How does a small helical protein hold on to a surface that mixes greasy and charged side chains? It has to cover the first kind without leaving the second stranded, away from water and without a partner. Our target is the immunity protein Imm1 from Micromonosporaceae, and our binder is a minibinder of 74 residues. All the structures and binding outcomes here come from computation, with nothing measured.

The target sequence: MSYIVSWDGPSAEEPDRGNEVPVSTAQELDLVLDRVNAQAAAENLPYAVQIHQPGRHGAIMIGIGHPERSFVDWLDRSQPHGSGNRYATDPDLPPVSEAIAFDFYGDWTEMPPERTRISPERAREAAREYLHTGQQPSLAWVAG

The starting binder: RRAELIRAVDRLYILFIYKRGSSPEVHEKIFEKVAKKLDDEESVKILKEIYDMIIENLDEVTFDDLIDKVDELL

Folding the sequences together gives this model.
Amino acid sequence: MSYIVSWDGPSAEEPDRGNEVPVSTAQELDLVLDRVNAQAAAENLPYAVQIHQPGRHGAIMIGIGHPERSFVDWLDRSQPHGSGNRYATDPDLPPVSEAIAFDFYGDWTEMPPERTRISPERAREAAREYLHTGQQPSLAWVAG
Amino acid sequence: RRAELIRAVDRLYILFIYKRGSSPEVHEKIFEKVAKKLDDEESVKILKEIYDMIIENLDEVTFDDLIDKVDELL
């Protein structure tokens, strides 16, 4: 059972092609996410990271590389464009005063403050939960 | 190759989720960036049809619809 982790950070051999790394365990996932975090720190550029299972409708997008904030989006690819998507929020974490941008496959994208109401630690917990269950993580979801 | 084309479609679909309110110029730049990663002209033509399908049917198309279209065109 493999998950694919993808983001458009530098690849040593093919800089313009991005990255697709298979993972099967939480340990492998954490190693890849640590690599993304290191790339983000080196470039001062947080990344959006997709994690999915080939052939399955669900996918998770998470923010990696900002020291204080992340985002977690659940994508349901069986639904019309965007209609099945949800974003996670932590009611105990207030919105930031300035929008945080992440690199989405080479496109610099500002996330609205209400969308980054989740810590990096909780985002990685959600990714590990998705890997263990194959299902949408148990977070507080908002239509979006 | 089908696998590379499906990955390109996935990237295009994801980017349009987050950039659906952007200008047509932004959308075209996104297409060009994704298409640049394909190695053959026929795959680029297929991706262009996928792009047009997304633009014309933004709120109705699913990822499965796009993959079915790829398989039709291959």
């Amino acid at each position: 059972m493999s998950y694919i982790v993808s983001w458009d950070g530098p690849s040593a051999e093919e800089p313009d092609r991005g990255n697709e790394v298979p993972v099967s365990t939480a340990q492998e996932l954490d190693l890849v996410l640590d690599r993304v975090n290191a790339q983000a720190a080196a470039e001062n550029l947080p990344y959006a990271v997709q994690i999915h299972q080939p052939g399955r409708h669900g996918a998770i997008m998470i923010g990696i590389g900002h020291p204080e904030r992340s985002f977690v989006d659940w994508l349901d690819r069986s639904q019309p464009h965007g209609s099945g998507n949800r974003y996670a929020t932590d009611p105990d974490l207030p919105p930031v005063s300035e929008a945080i941008a992440f690199d989405f496959y080479g496109d610099w994208t500002e996330m609205p403050p209400e969308r980054t109401r989740i810590s990096p630690e909780r985002a990685r917990e959600a990714a590990r939960e998705y890997l263990h269950t194959g299902q949408q993580p148990s977070l507080a979801w908002v239509a979006g | 190759r089908r696998a590379e084309l499906i990955r390109a479609v996935d990237r295009l679909y994801i980017l349009f989720i987050y950039k659906r309110g952007s200008s047509p110029e932004v959308h075209e730049k996104i297409f060009e960036k994704v298409a640049k990663k394909l190695d053959d002209e026929e795959s680029v033509k297929i991706l262009k049809e996928i792009y047009d399908m997304i633009i014309e049917n933004l709120d109705e198309v699913t990822f499965d619809d796009l993959i079915d279209k790829v398989d039709e065109l291959l």

Every substitution is made in the binder. Each trial is compared with the parent, the best design up to that point.

## Trial 1: position 15

We begin with L15I in the first helix, where leucine rests against the target's F104 and Y105. The change is predicted to be harmless, ranking about level, and we keep the parent. Isoleucine only grazes the target's F104 and D107, so leucine's closer fit seems dispensable here.

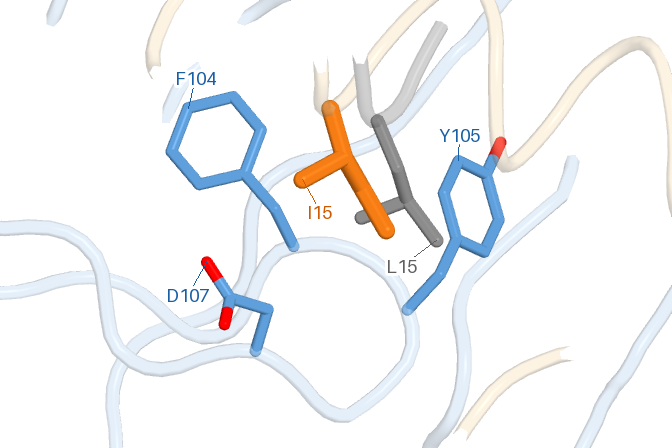
L15I near the target's F104, Y105 and D107, with the old side chain gray, the new one orange and target residues blue. Each close-up shows one of several predicted models, with close polar atoms joined by dashes; only those that persist from model to model count as bonds in the text.

## Trial 2: positions 7, 11 and 14

Next come R7L, R11E and I14M. Both arginines form salt bridges with the target's E20, while R11 and I14 lie against its Y105, and I14 also meets its M61. The variant ranks lower, and the model cannot place it with confidence. Removing both positive charges and bringing an acid toward E20 may be unfavorable, but we have no reliable contacts to check.

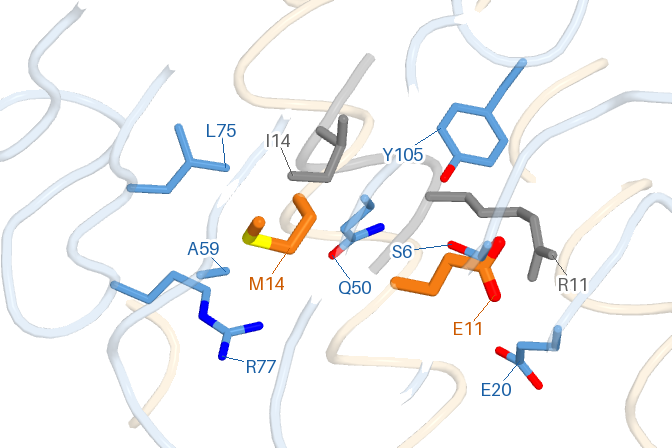
I14M and R11E, with the target's E20, Q50, L75 and Y105.

## Trial 3: positions 10, 11 and 17

Now take D10N, R11W and I17L. D10 pairs with the target's R77, R11 with its E20, and I17 just brushes its N85. This combination outperforms in silico and becomes the parent.

Tryptophan hydrogen-bonds to the target's S6 and spreads across Q50, M61, F104 and Y105. Asparagine hydrogen-bonds to the target's Q50 and R77, and leucine reaches its H81 and G82. A broad ring with a hydrogen-bond donor plausibly suits this partly polar, partly greasy patch, though the three changes share the credit.

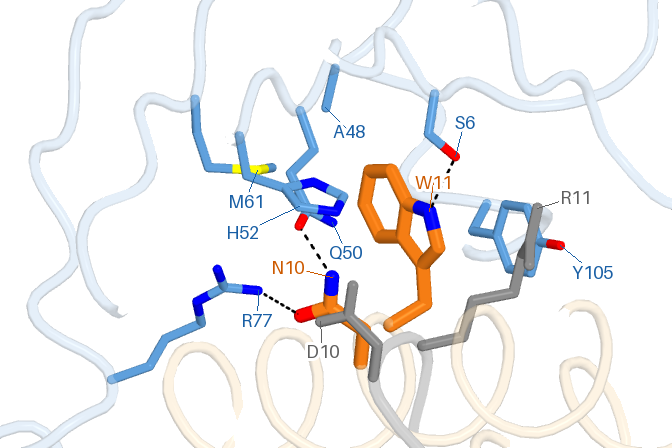
R11W and D10N among the target's S6, Q50, M61, R77 and Y105.

## Trial 4: position 63

F63Y adds a hydroxyl to a ring in the fourth helix, at a residue that leans on the target's R77 and shares a backbone hydrogen bond with it. The design ranks far higher, so we carry it forward. Tyrosine still leans on R77, without the backbone bond. Elsewhere, binder Y13 gains a hydrogen bond to the target's H81 backbone, and binder V34 meets its Y105. A subtle reseating may help, but the local contacts don't explain so large a gain.

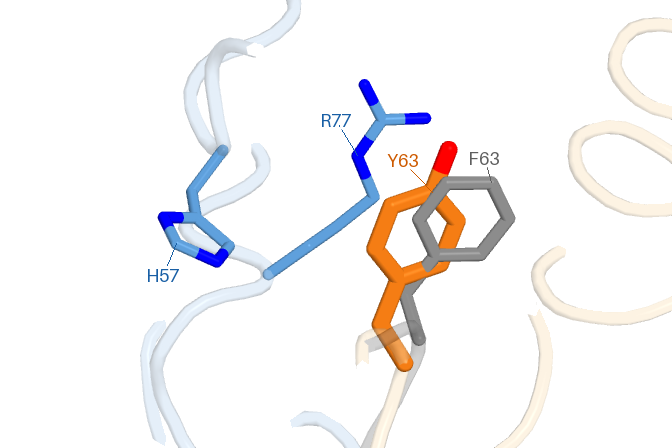
F63Y beside the target's H57 and R77.

## Trial 5: positions 19, 36 and 61

Here we have K19H, K36N and V61T. K19 forms a salt bridge with the target's D107 and touches its T109, while K36 grazes its D16 and R17, and V61 its H81. Together they are predicted to be harmful. Histidine hydrogen-bonds to D107 and T109, but the salt bridge is gone, and the other two positions stay peripheral. The lost charge pair is one possible cause.

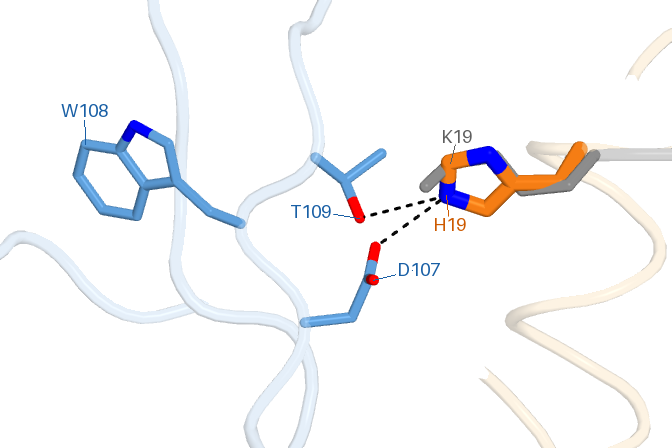
K19H with the target's D107, W108 and T109.

## Trial 6: positions 7, 15 and 58

Consider R7Y, L15I and L58M. R7 pairs with the target's E20 and hydrogen-bonds to its Y105. L15 now sits on the target's F104 and D107, and L58 skims its H81. The set is predicted to be helpful, and all three pass into the new parent.

Tyrosine gives up the salt bridge and lies across the target's I4, E20 and H52. The other two keep their predecessors' contacts, which makes the new ring the likeliest contributor, although it is not tested alone.

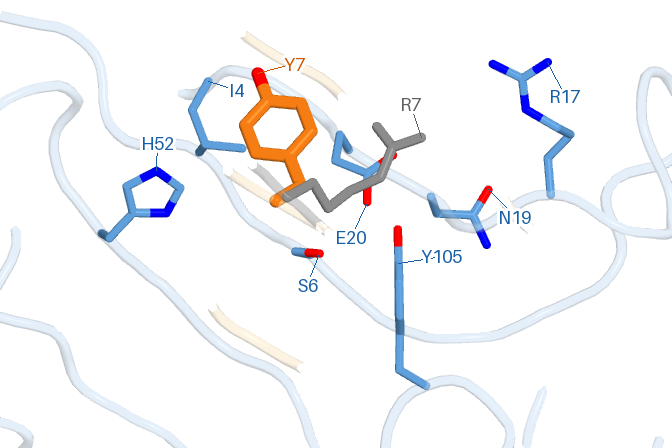
R7Y near the target's I4, E20, H52 and Y105.

## Trial 7: position 15

I15M replaces the isoleucine resting on the target's F104 and D107. It underperforms in silico by a wide margin. Methionine moves onto the target's Y105, and binder W11 loses its hold on the target's A48, V49 and M61. Leucine and isoleucine are both tolerated, so perhaps the longer, unbranched chain disturbs the nearby tryptophan.

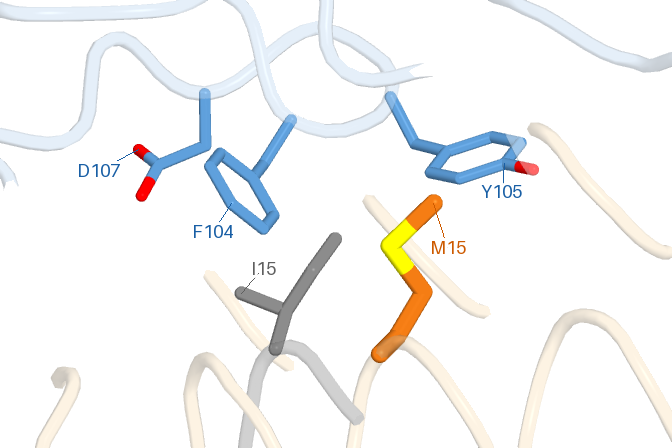
I15M with the target's F104, Y105 and D107.

## Trial 8: position 60

E60T alters a loop residue with no lasting contact with the target. The ranking is essentially unchanged, and the parent stays. Threonine finds no steady partner either, as we might expect of a side chain facing solvent.

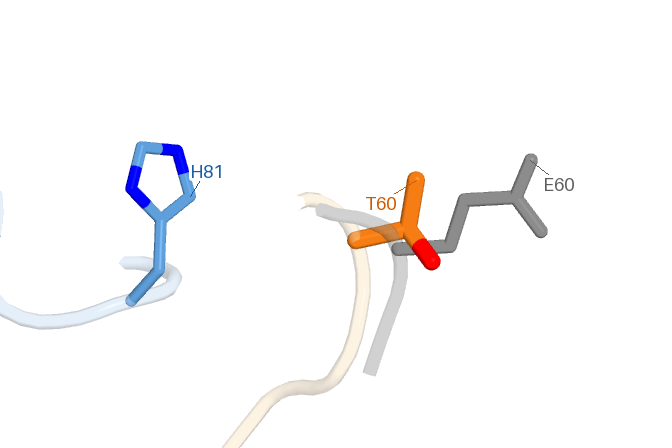
E60T and the target's H81.

## Trial 9: positions 39, 58 and 59

D39E, M58N and D59F all fall in loops. D39 pairs with the target's R17, M58 skims its H81, and the backbone of D59 hydrogen-bonds to that histidine. The result ranks far lower. Those interactions largely survive, yet binder W11 loses the target's A48, V49 and Q50. The loops may help position the first helix, though the local contacts don't show how.

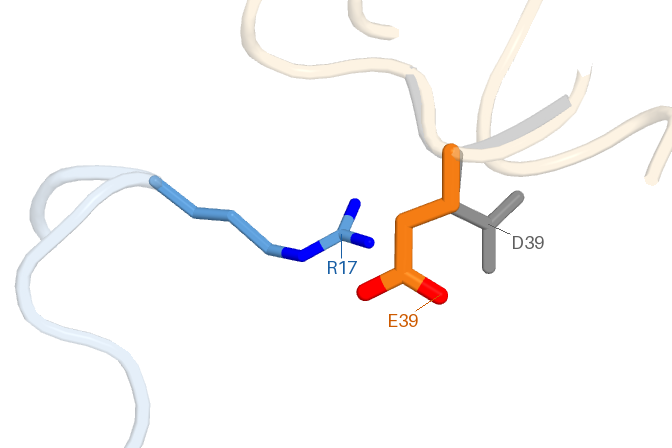
D39E by the target's R17, with the old binder laid onto the new pose.

## Trial 10: positions 34, 59 and 64

We turn to V34I, D59E and D64G. V34 touches the target's Y105, while D59 and D64 hydrogen-bond to its H81 and H57, respectively. The trio is predicted to be very harmful. Isoleucine keeps the Y105 contact, but both of those hydrogen bonds disappear. That loss could matter, as could glycine's tendency to loosen a helix.

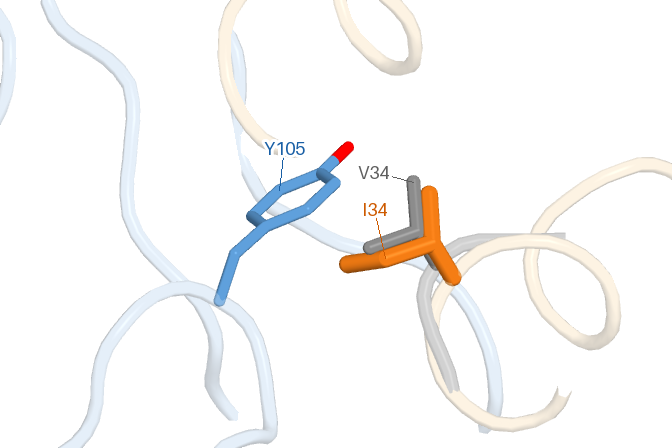
V34I against the target's Y105.

## Trial 11: positions 10, 37 and 39

What about N10S, K37Y and D39Y? N10 rests on the target's R77, and K37 and D39 form salt bridges with its D8 and R17, respectively. In silico, the variant underperforms badly. Serine makes only glancing contact, and the tyrosines hydrogen-bond around the target's R17 without replacing either charge pair. The binder shifts and its W11 loses part of its seat, suggesting that those pairs may help set the orientation.

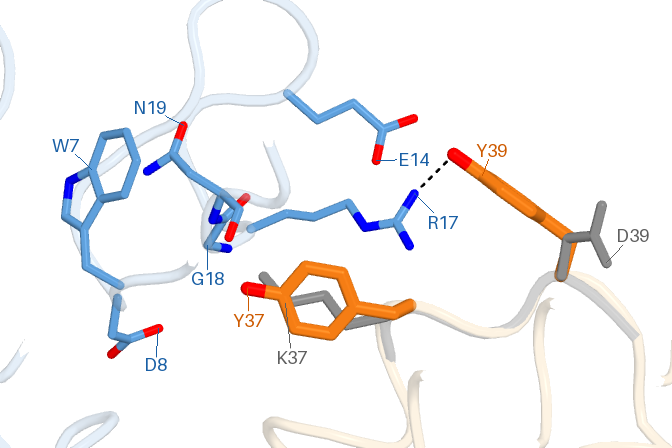
K37Y and D39Y near the target's D8, R17, G18 and N19, with the old binder laid onto the new pose.

## Trial 12: positions 10, 11 and 20

N10R, W11R and R20G change the asparagine on the target's R77, the tryptophan spanning its S6, M61 and F104, and an arginine grazing its H81. This design ranks much lower. The binder moves, and R10 pairs with the target's E20 but approaches the like charge of its R77. R11 holds only the target's Y105, and glycine makes no steady contact. Lost ring packing and repulsion are both plausible causes.

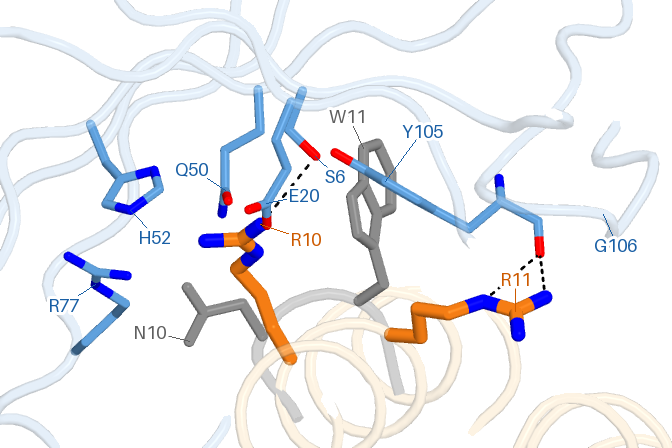
W11R and N10R among the target's S6, E20, Q50, R77 and Y105.

## Trial 13: positions 4, 11 and 37

Now W11R comes with E4I and K37G. Beside W11's broad footprint, E4 brushes the target's R17 and K37 pairs with its D8. The combination is predicted to be strongly harmful. Isoleucine settles on R17, glycine keeps just a backbone hydrogen bond there, and the new arginine takes over D8. That replacement salt bridge apparently cannot make up for the packing lost with tryptophan and lysine.

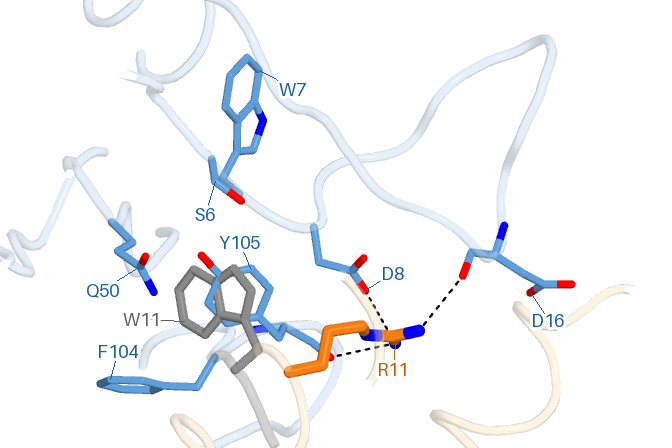
W11R with the target's S6, D8, D16, F104 and Y105.

## Trial 14: positions 4, 34 and 64

E4L, V34Y and D64Y replace residues at the target's R17, Y105 and H57, respectively. The variant falls far below the parent in the ranking. Leucine rests on R17, and the tyrosines hydrogen-bond to the target's backbone at F104 and H57. However, binder Y7 leaves the target's I4 and H52. Extra bulk may gain local contacts at the expense of the overall fit.

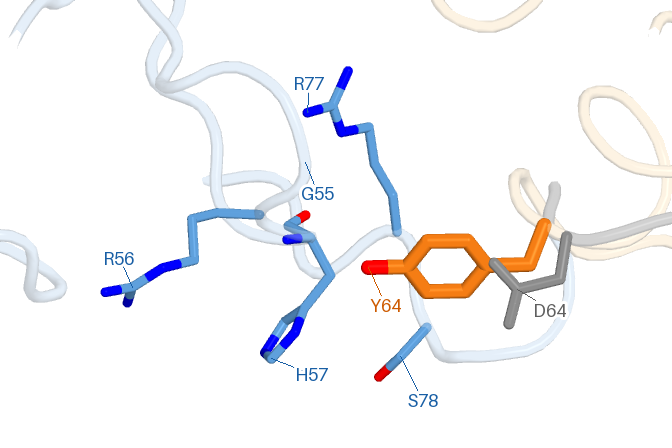
D64Y near the target's R56, H57, R77 and S78.

## Trial 15: position 61

V61T now appears alone, at a loop valine that only skims the target's H81. It underperforms sharply in silico. Threonine merely grazes the target's P80 and H81, so direct contacts don't explain the drop. Valine may support the binder's own fold, and this substitution could also have contributed in trial 5.

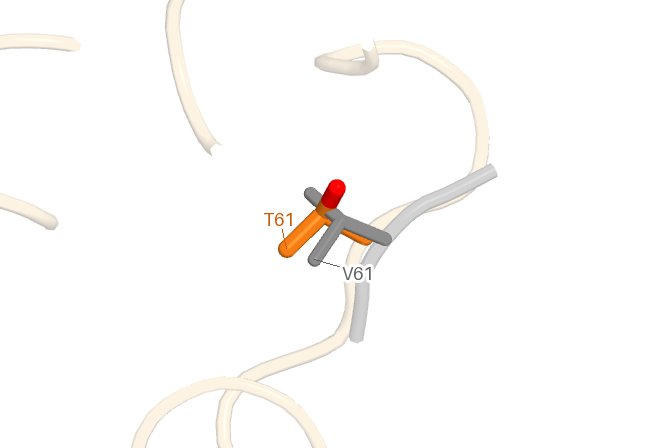
V61T, with no target residue close enough to be drawn.

## Trial 16: positions 10, 11 and 63

N10Q, W11D and Y63W alter the tryptophan and two residues resting on the target's R77. Together they rank far lower. Glutamine adds contact with the target's H52, and the new tryptophan with its H57, but the binder shifts. Aspartate hydrogen-bonds to the target's S6, Q50 and Y105 while nearing its acidic E20. Polar bonds seem a poor exchange for covering M61 and F104.

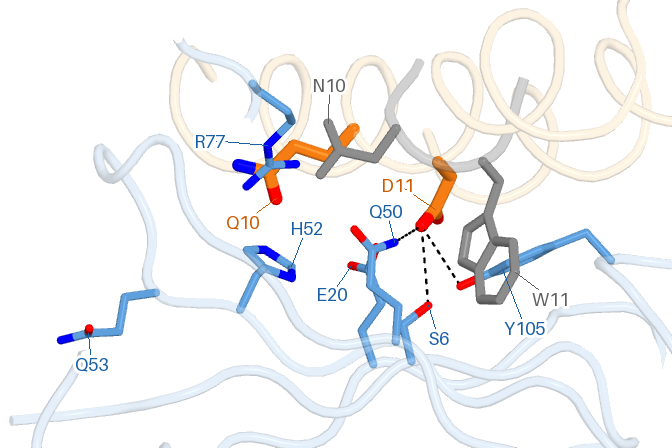
W11D and N10Q with the target's S6, E20, Q50, H52 and R77.

## Trial 17: positions 10, 30 and 37

Take N10Y, I30H and K37W. N10 meets the target's R77, I30 grazes its D107, and K37 pairs with its D8. The predicted effect is severely harmful, and no trustworthy binding geometry emerges. Crowding or the lost salt bridge could be responsible, but there are no contacts to judge by.

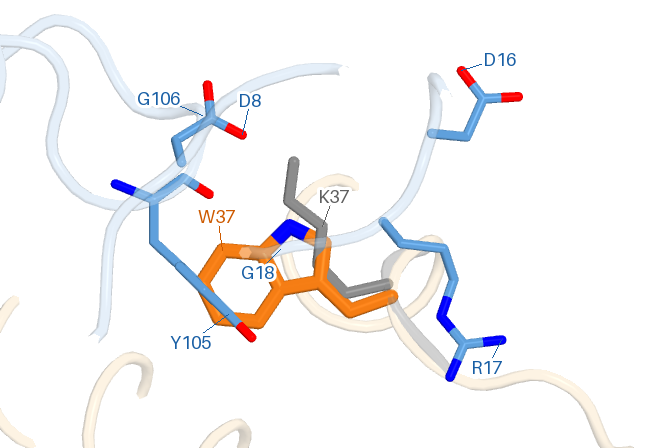
K37W near the target's D8, R17 and Y105, with the variant laid onto the earlier design's pose.

## Trial 18: positions 11, 33 and 59

W11L, K33R and D59Y change the tryptophan, a lysine lying on the target's G106 and D107, and the aspartate whose backbone bonds to its H81. The design ranks much lower. Arginine gains a salt bridge with the target's D8, tyrosine loses the H81 bond, and leucine reaches only the target's Y105. Greasiness alone is probably insufficient at position 11.

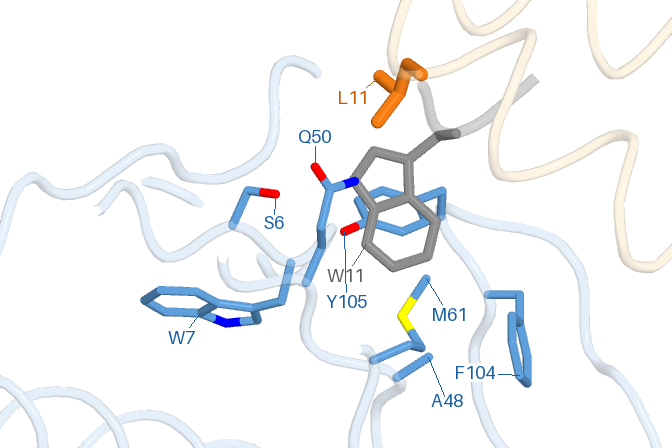
W11L among the target's S6, A48, Q50, M61, F104 and Y105.

## What this target wants

The best design is the one from trial 6, carrying R7Y, D10N, R11W, L15I, I17L, L58M and F63Y. It ranks far higher than the start, with a confidently predicted interface.

Its sequence: RRAELIYAVNWLYIIFLYKRGSSPEVHEKIFEKVAKKLDDEESVKILKEIYDMIIENMDEVTYDDLIDKVDELL

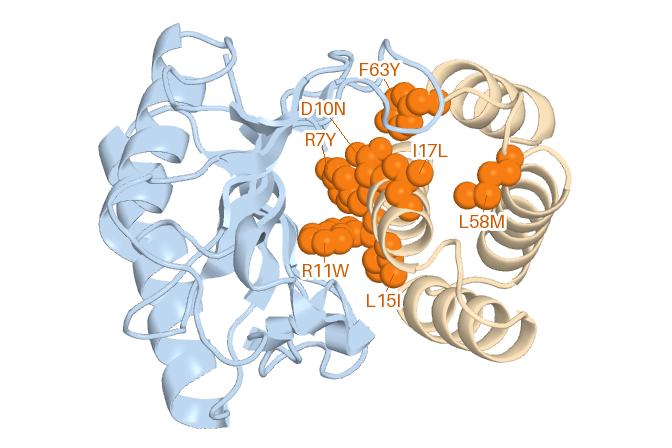
The final complex, with the target pale blue, the binder pale orange and side chains that differ from the start as orange spheres.

The predictions favor a first helix that lays rings across the target. Binder W11 is central, covering the target's A48, V49, M61, F104 and Y105 while hydrogen-bonding to S6. Every design replacing it ranks far lower, though always with other changes present. Around it, the binder has Y7 over the target's I4 and H52, I14 on M61 and L75, and Y18 bonded to D73. Position 15 suits leucine or isoleucine, and position 63 prefers tyrosine to phenylalanine beside the target's R77.

At the rim, the predictions favor keeping binder K19, K37 and D39 paired with the target's D107, D8 and R17, and binder D59 and D64 bonded to its H81 and H57, although none is tested alone. They argue against methionine at 15, threonine at 61 and, less directly, an acid at 11 or bulky rings in place of the rim's charges.